# A minibinder for a red algal Rpb7-like protein

The target was the RNA polymerase Rpb7-like N-terminal domain-containing protein from Rhodophyta.

Target: MGFFVVKLVKYLQVHPRFFNASLSDTLKQRLISEVEGQFAGRHGFIVIVQKIEEPIPVGEIDSSTGFAVFPIKYHALVFRPFRGEVLDSIVTRVLPLGFLASAGPLDIFVSHHCLPSDMKYDQQGECWVSINQADKIENKTAVRLKLIGLKVEATKMLATGSMKEDFLGPIASSADYI

Starting binder: MDKREIKARVQTVVYMILNYRGMSKKENLDLIDRYAERMERKYGFNPERRVARVKKRLERRDR

All structures and binding outcomes here were computed, not measured.

## Helices 1 and 2 and their connecting loop

The first variant combined Thr12Ile, Ile17Leu, Leu31Val and Arg61Asn. Binder Thr12 had touched target Ala103 and hydrogen-bonded to the Gly104 backbone. Ile17 and Leu31 had rested on target Ile48, Leu31 also on Gln50, while Arg61 had no lasting contact. With these mutations, the binder was expected to bind less tightly. No reliable pose emerged, though losing the threonine hydroxyl was one plausible cost.

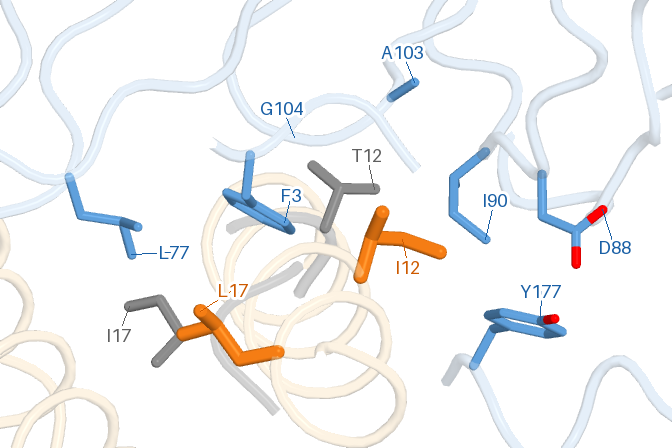
Thr12Ile and Ile17Leu near target Leu77, Ala103 and Gly104, with old side chains gray, new ones orange and target residues blue. Dashes in these pictures mark polar contacts in a single prediction; the text follows the consensus of the predictions, so the two can differ.

Next came Tyr20Phe, Glu27Tyr, Arg38Glu and Arg53Gln. Binder Tyr20 had lain against target Phe3, Phe4, Val5 and Leu77, hydrogen-bonding to the Val5 backbone, and Arg38 had formed a salt bridge with target Glu36. Glu27 and Arg53 had only grazed the target. In short, the prediction was much worse. The pose was uncertain, but a glutamate facing Glu36 may have turned attraction into repulsion.

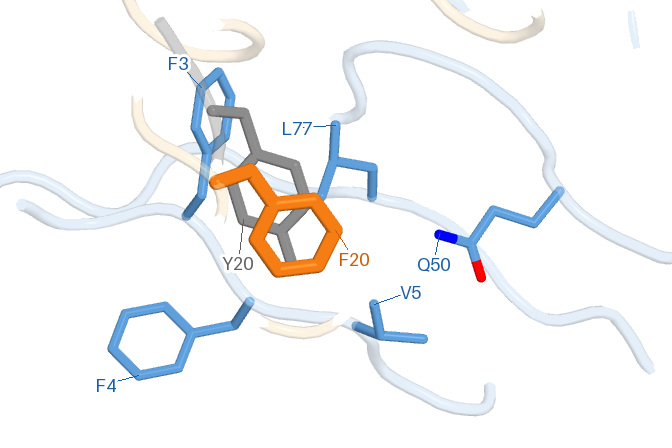
Tyr20Phe beside target Phe3, Phe4, Val5 and Leu77.

Arg4Tyr, Glu27Ala and Arg57Thr replaced residues that had brushed target Asn139, Gln50 and Asp176, respectively. The binder bearing them was predicted to engage the target less tightly than the parent sequence. It found no dependable pose, and such marginal contacts did not explain the loss.

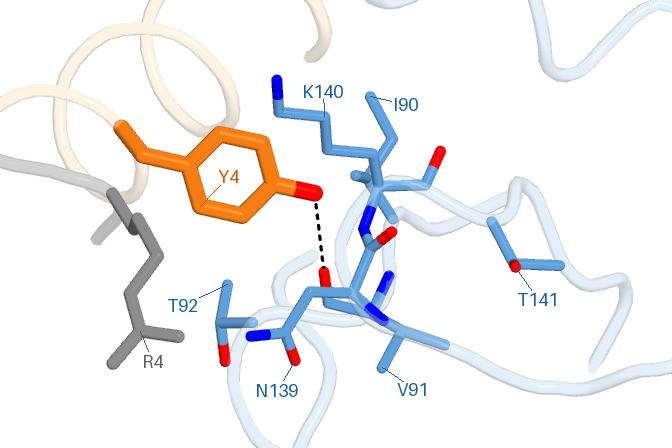
Arg4Tyr near target Ile90, Asn139 and Lys140.

Ile17Val, Arg34Gln and Arg38Lys altered the residues that met target Ile48, the Val49 backbone and Glu36, respectively. This binder was predicted to underperform the parent sequence. Its placement was unresolved, but each new side chain was shorter and might have fallen short of its partner.

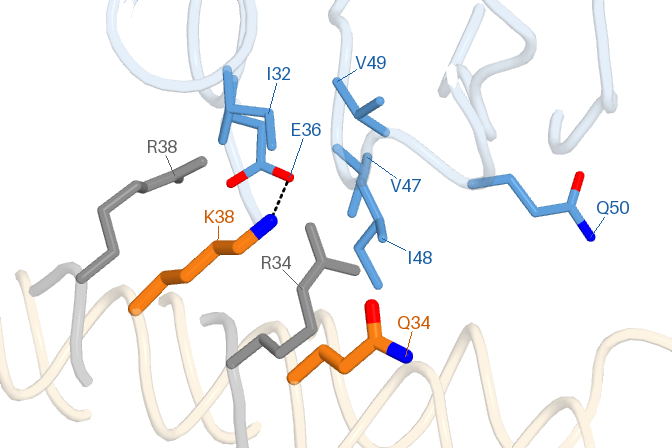
Arg38Lys and Arg34Gln near target Glu36, Ile48 and Val49.

Tyr20Leu removed the ring lying by target Val5 and Leu77, while Gly22Gln changed a loop residue without a steady partner. In this variant, the modelled interaction was weakened. With no trustworthy pose, the cost could not be assigned to either mutation, and the starting binder remained the parent sequence.

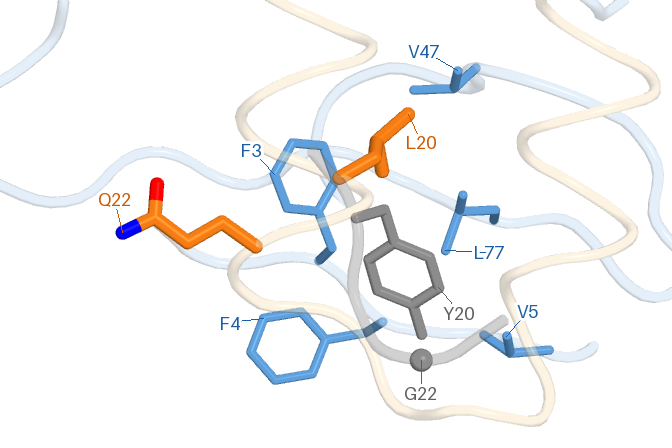
Tyr20Leu and Gly22Gln near target Phe3, Val5 and Leu77.

## Around the target's Ile90 and C-terminus

The next change joined Glu5Gln, Gln11Arg and Gly22Gln. Binder Glu5 had skimmed target Thr92, Gln11 had skimmed Ile90 and Ile178, and Gly22 had been free. The predicted effect was a tighter hold, and this became the parent sequence. Arg11 lay against both isoleucines and hydrogen-bonded to the Ile178 backbone, so its longer reach may have helped. Binder Tyr15 gained a hydrogen bond to target Asp88, although Arg9 lost its salt bridge with target Asp107.

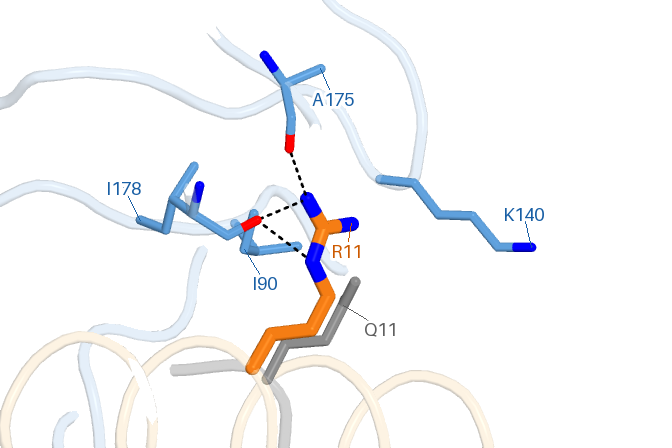
Gln11Arg beside target Ile90 and Ile178.

Tyr20Val, Arg38Phe, Arg50Met and Arg57Asn followed. Tyr20 had covered target Phe3, Val5 and Leu77, and Arg38 had paired with Glu36. Arg50 had grazed target Ile178, and Arg57 had hydrogen-bonded to the backbone of Asp176 and Tyr177. The binder was expected to bind far less tightly. No credible pose was found, perhaps partly because so much positive charge had been removed opposite acidic groups.

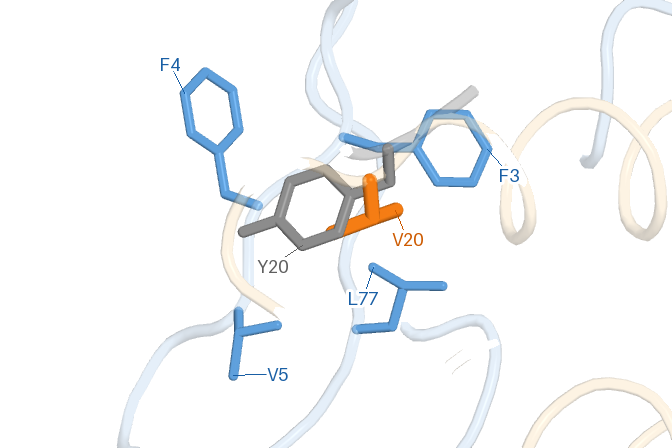
Tyr20Val near target Phe3, Val5 and Leu77.

Arg11Glu, Glu27Val and Arg50Phe replaced the arginine lying on target Ile90 and Ile178, along with residues that brushed Gln50 and Ile178. The computed verdict, put briefly, was much worse. The pose was undetermined, but Glu11 could not donate arginine's hydrogen bond and may have been repelled by the target's acidic C-terminus.

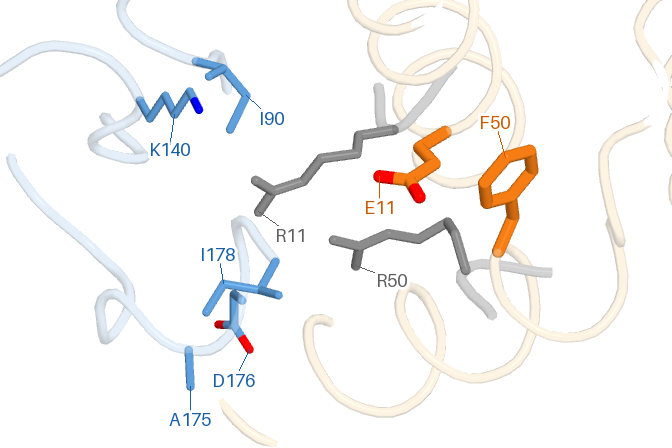
Arg11Glu and Arg50Phe near target Ile90, Asp176 and Ile178.

## Helix 1 along the target's Asp88 and Phe3

Ala8Asn, Arg9Trp and Arg34Lys came together. Ala8 had touched target Ile90, Arg9 had touched Pro105, and Arg34 had hydrogen-bonded to the backbone of Val49 and Gln50. The binder bearing them was predicted to engage the target far more tightly and became the parent sequence.

The pose shifted, and binder Trp9 settled among target Phe3, Phe79, Ala103, Gly104 and Pro105. Asn8 kept the Ile90 contact and hydrogen-bonded to the Asp88 backbone, while Lys34 lay on Ile48 and retained the Gln50 bond. Burying a broad indole ring in a nonpolar patch probably contributed, although no mutation was tested alone.

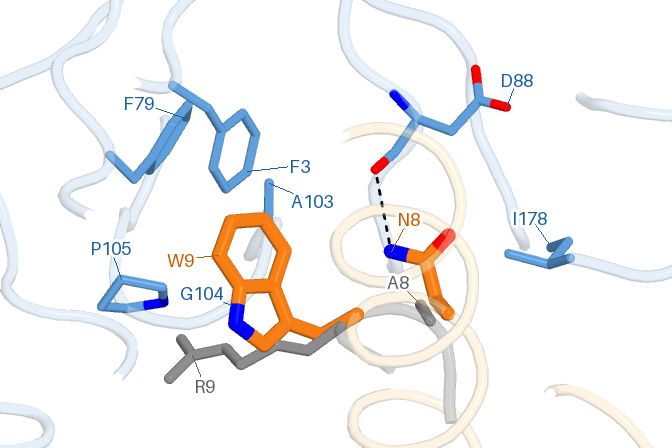
Arg9Trp and Ala8Asn near target Phe3, Phe79, Asp88 and Pro105, with the old binder laid onto the new pose.

Met1Tyr, Asn8Phe and Leu31Met altered the contacts with target Gly104, with Asp88 and Ile90, and with Ile48 and Gln50, respectively. This binder fell behind the parent sequence in predicted binding. Tyr1 found no stable partner, while Met31 also reached target Leu77. Phe8 spread across target Asp88, Ser89, Ile90 and Ser174 but lacked the backbone hydrogen bond, suggesting that extra surface could not replace it.

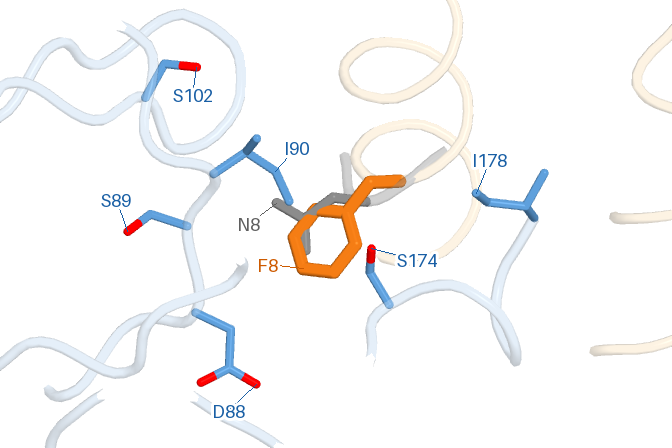
Asn8Phe beside target Asp88, Ser89, Ile90 and Ser174.

Arg4Lys, Asn8Asp and Leu31Met revisited two of those positions, plus an arginine that touched target Ile90 and bonded to the Lys140 backbone. In this variant, the modelled interaction was greatly weakened. Lys4 and Met31 kept their predecessors' contacts, but Asp8 lost the bond to target Asp88 and scarcely reached Ile90. Unlike asparagine, charged aspartate cannot donate a side-chain hydrogen bond, which made it the likeliest cause.

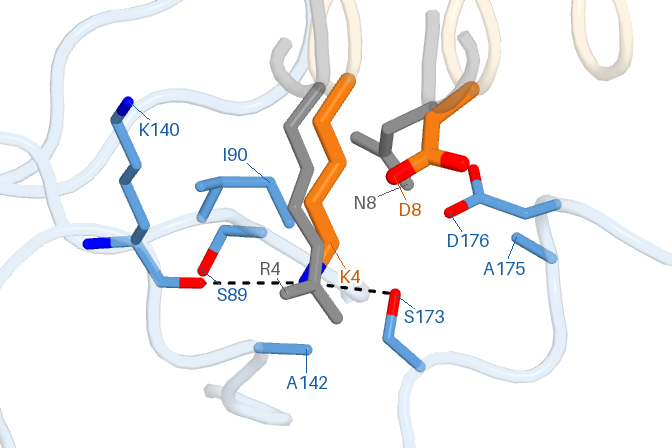
Arg4Lys and Asn8Asp near target Ile90, Lys140 and Asp176.

## The ends of helix 1

The change here was Arg4Pro with Tyr20Leu. Arg4 had met target Ile90 and Lys140, while Tyr20 had lain on Phe4 and Val5, bonding to the Val5 backbone. The predicted hold was tighter, and both mutations were carried forward. Pro4 only grazed the target, though proline can suit a helix's first turn. Leu20 rested on target Leu77, and binder Gln22 took over the Val5 bond. Tyr20Leu had earlier appeared in a less favorable variant, so its value may have depended on the shifted pose or the accompanying mutations.

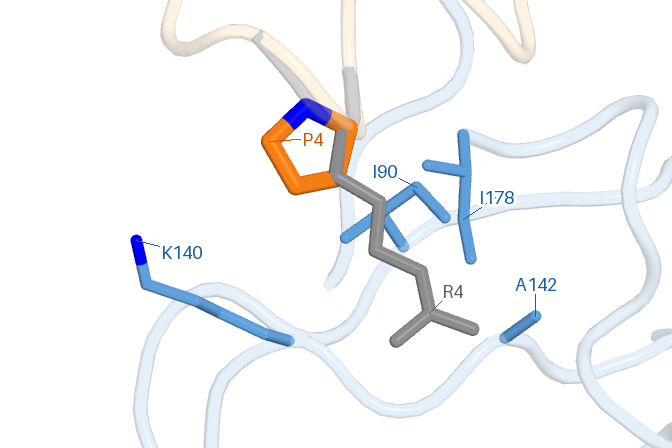
Arg4Pro near target Ile90 and Lys140.

Asp2Leu, Lys7Ala, Trp9Glu and Arg50Asn removed a salt bridge to target Lys140, a contact with Tyr177, the indole in the Phe3 patch and a glancing contact with Tyr177 and Ile178. The binder was expected to bind far less tightly. It adopted a different pose, with Leu2 on target Ile178 and neither Ala7 nor Glu9 engaged. A carboxylate was probably a poor replacement for the buried ring.

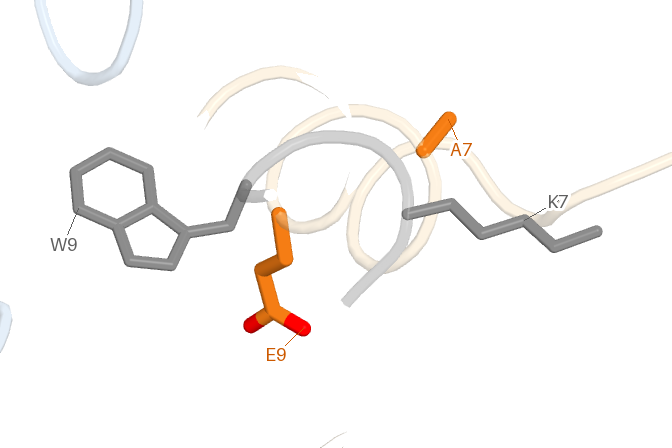
Trp9Glu and Lys7Ala, with the old binder laid onto the new pose and no target residue close enough to draw.

## The target's Ile48 and Val47 region

Leu31Tyr and Arg38Asn changed the leucine on target Ile48 and Gln50 and the arginine paired with Glu36. Summed up, the prediction was much worse. Tyr31 additionally reached target Val5, but binder Gln22 and Met23 lost packing against Val5 and Gln50, respectively. Asn38 touched Ile48 and offered Glu36 only a neutral hydrogen bond. Crowding, the lost charge pair, or both could have been responsible.

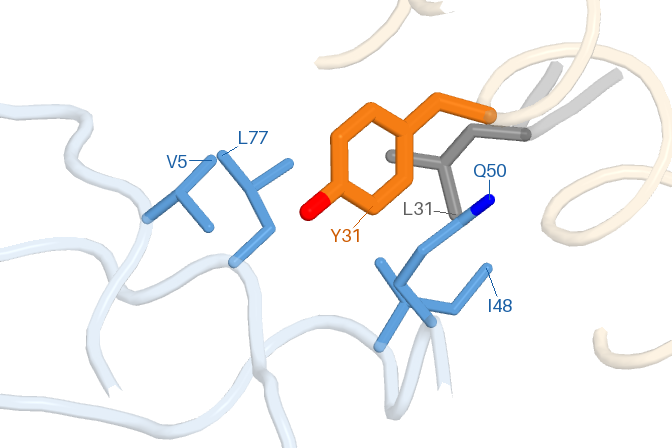
Leu31Tyr among target Val5, Ile48, Gln50 and Leu77.

Pro4Met, Trp9Phe and Val13Phe replaced the proline near target Ile90, the indole in the nonpolar patch and a valine on Phe3 and Val47. The binder bearing them was predicted to engage the target much less tightly than the parent sequence. Met4 lay on Ile90, and Phe9 gained Val47 but lost Ala103. Phe13 reached target Leu77, which binder Ile17 no longer touched. Position 9 may have been underfilled and position 13 overfilled.

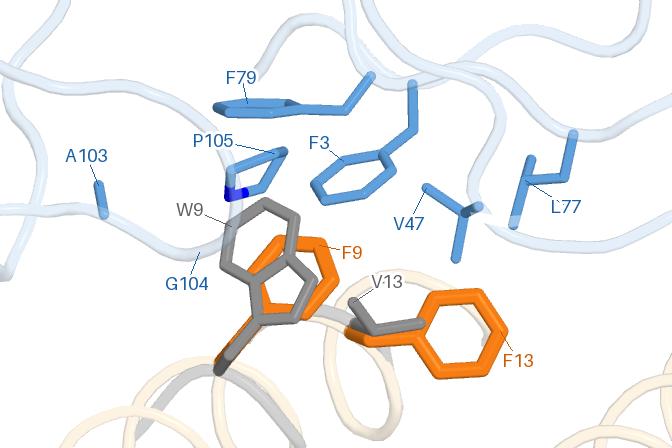
Trp9Phe and Val13Phe near target Phe3, Val47, Leu77 and Phe79.

## The interface rim and helix 3

Lys56Arg and Leu58Val changed helix 3 residues with no lasting target contact. This binder roughly matched the parent sequence in predicted binding and was not retained. Neither new residue engaged the target, which probably explained the tolerance.

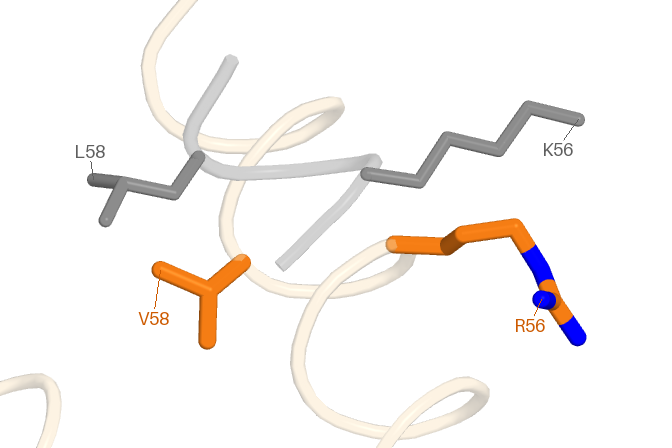
Lys56Arg and Leu58Val, with no target residue close enough to draw.

Tyr15Phe, Leu18Ala, Met23Leu and Pro47Ala were combined next. Only Met23 had been in steady contact, with target Val5 and Gln50. In this variant, the modelled interaction was strengthened, and it became the parent sequence. Leu23 kept both partners, and binder Arg50 gained a salt bridge to target Asp176. The mutated residues' own contacts did not explain the gain.

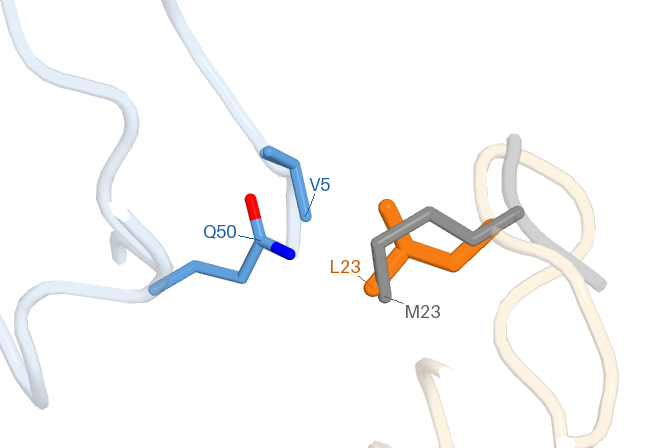
Met23Leu beside target Val5 and Gln50.

Another change comprised Lys25Ala, Tyr35Phe and Arg50Leu. Lys25 had been free, Tyr35 had lain on target Val47 and Ile48, and Arg50 had paired with Asp176. The predicted hold was neither tighter nor looser, so the parent sequence stayed. Phe35 kept both contacts, while Leu50 had none. The hydroxyl and that salt bridge seemed dispensable, unless new packing by binder Pro4 and Trp9 compensated.

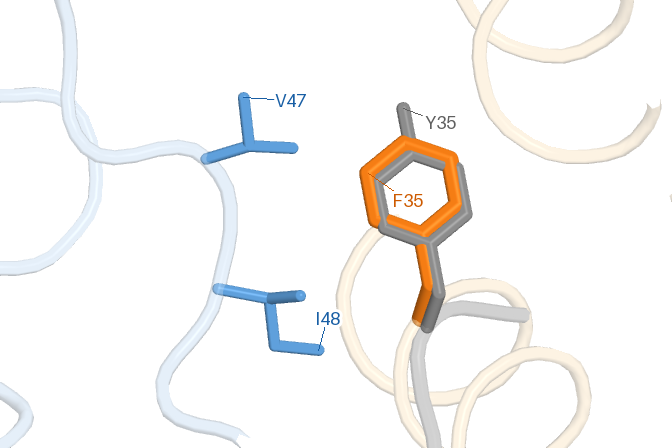
Tyr35Phe beside target Val47 and Ile48.

## The whole interface

The best design carried Arg4Pro, Glu5Gln, Ala8Asn, Arg9Trp, Gln11Arg, Tyr15Phe, Leu18Ala, Tyr20Leu, Gly22Gln, Met23Leu, Arg34Lys and Pro47Ala. It was predicted to bind far more tightly than the starting binder, with a confidently modelled interface.

Final binder: MDKPQIKNWVRTVVFMIANLRQLSKKENLDLIDKYAERMERKYGFNAERRVARVKKRLERRDR

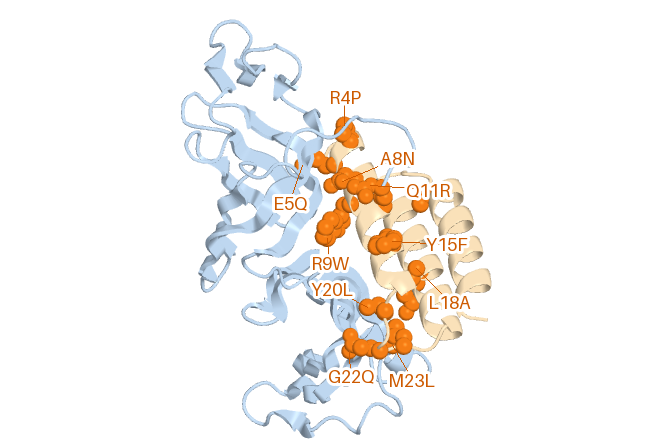
The final complex, with the target pale blue, the binder pale orange and side chains differing from the start as orange spheres.

Because mutations came in groups, preferences at single positions remained inferences. The predictions favored a nonpolar core: binder Trp9 in the target's Phe3, Phe79 and Ala103 to Pro105 patch, compact Val13 beside it, and Ile17 and Leu20 on target Leu77. Binder Leu31 and an aromatic ring at 35 covered target Ile48.

Around that core, they favored hydrogen-bond donors facing exposed target backbone, with Asn8 at Asp88, Gln22 at Val5 and Lys34 at Val49 and Gln50. Binder Arg11 and Arg38 supplied positive charge opposite target Asp88 and Glu36. The predictions argued against acidic residues at binder positions 8, 9, 11 and 38, a smaller ring at 9, and bulky rings at 8, 13 or 31, even when those rings touched more of the target.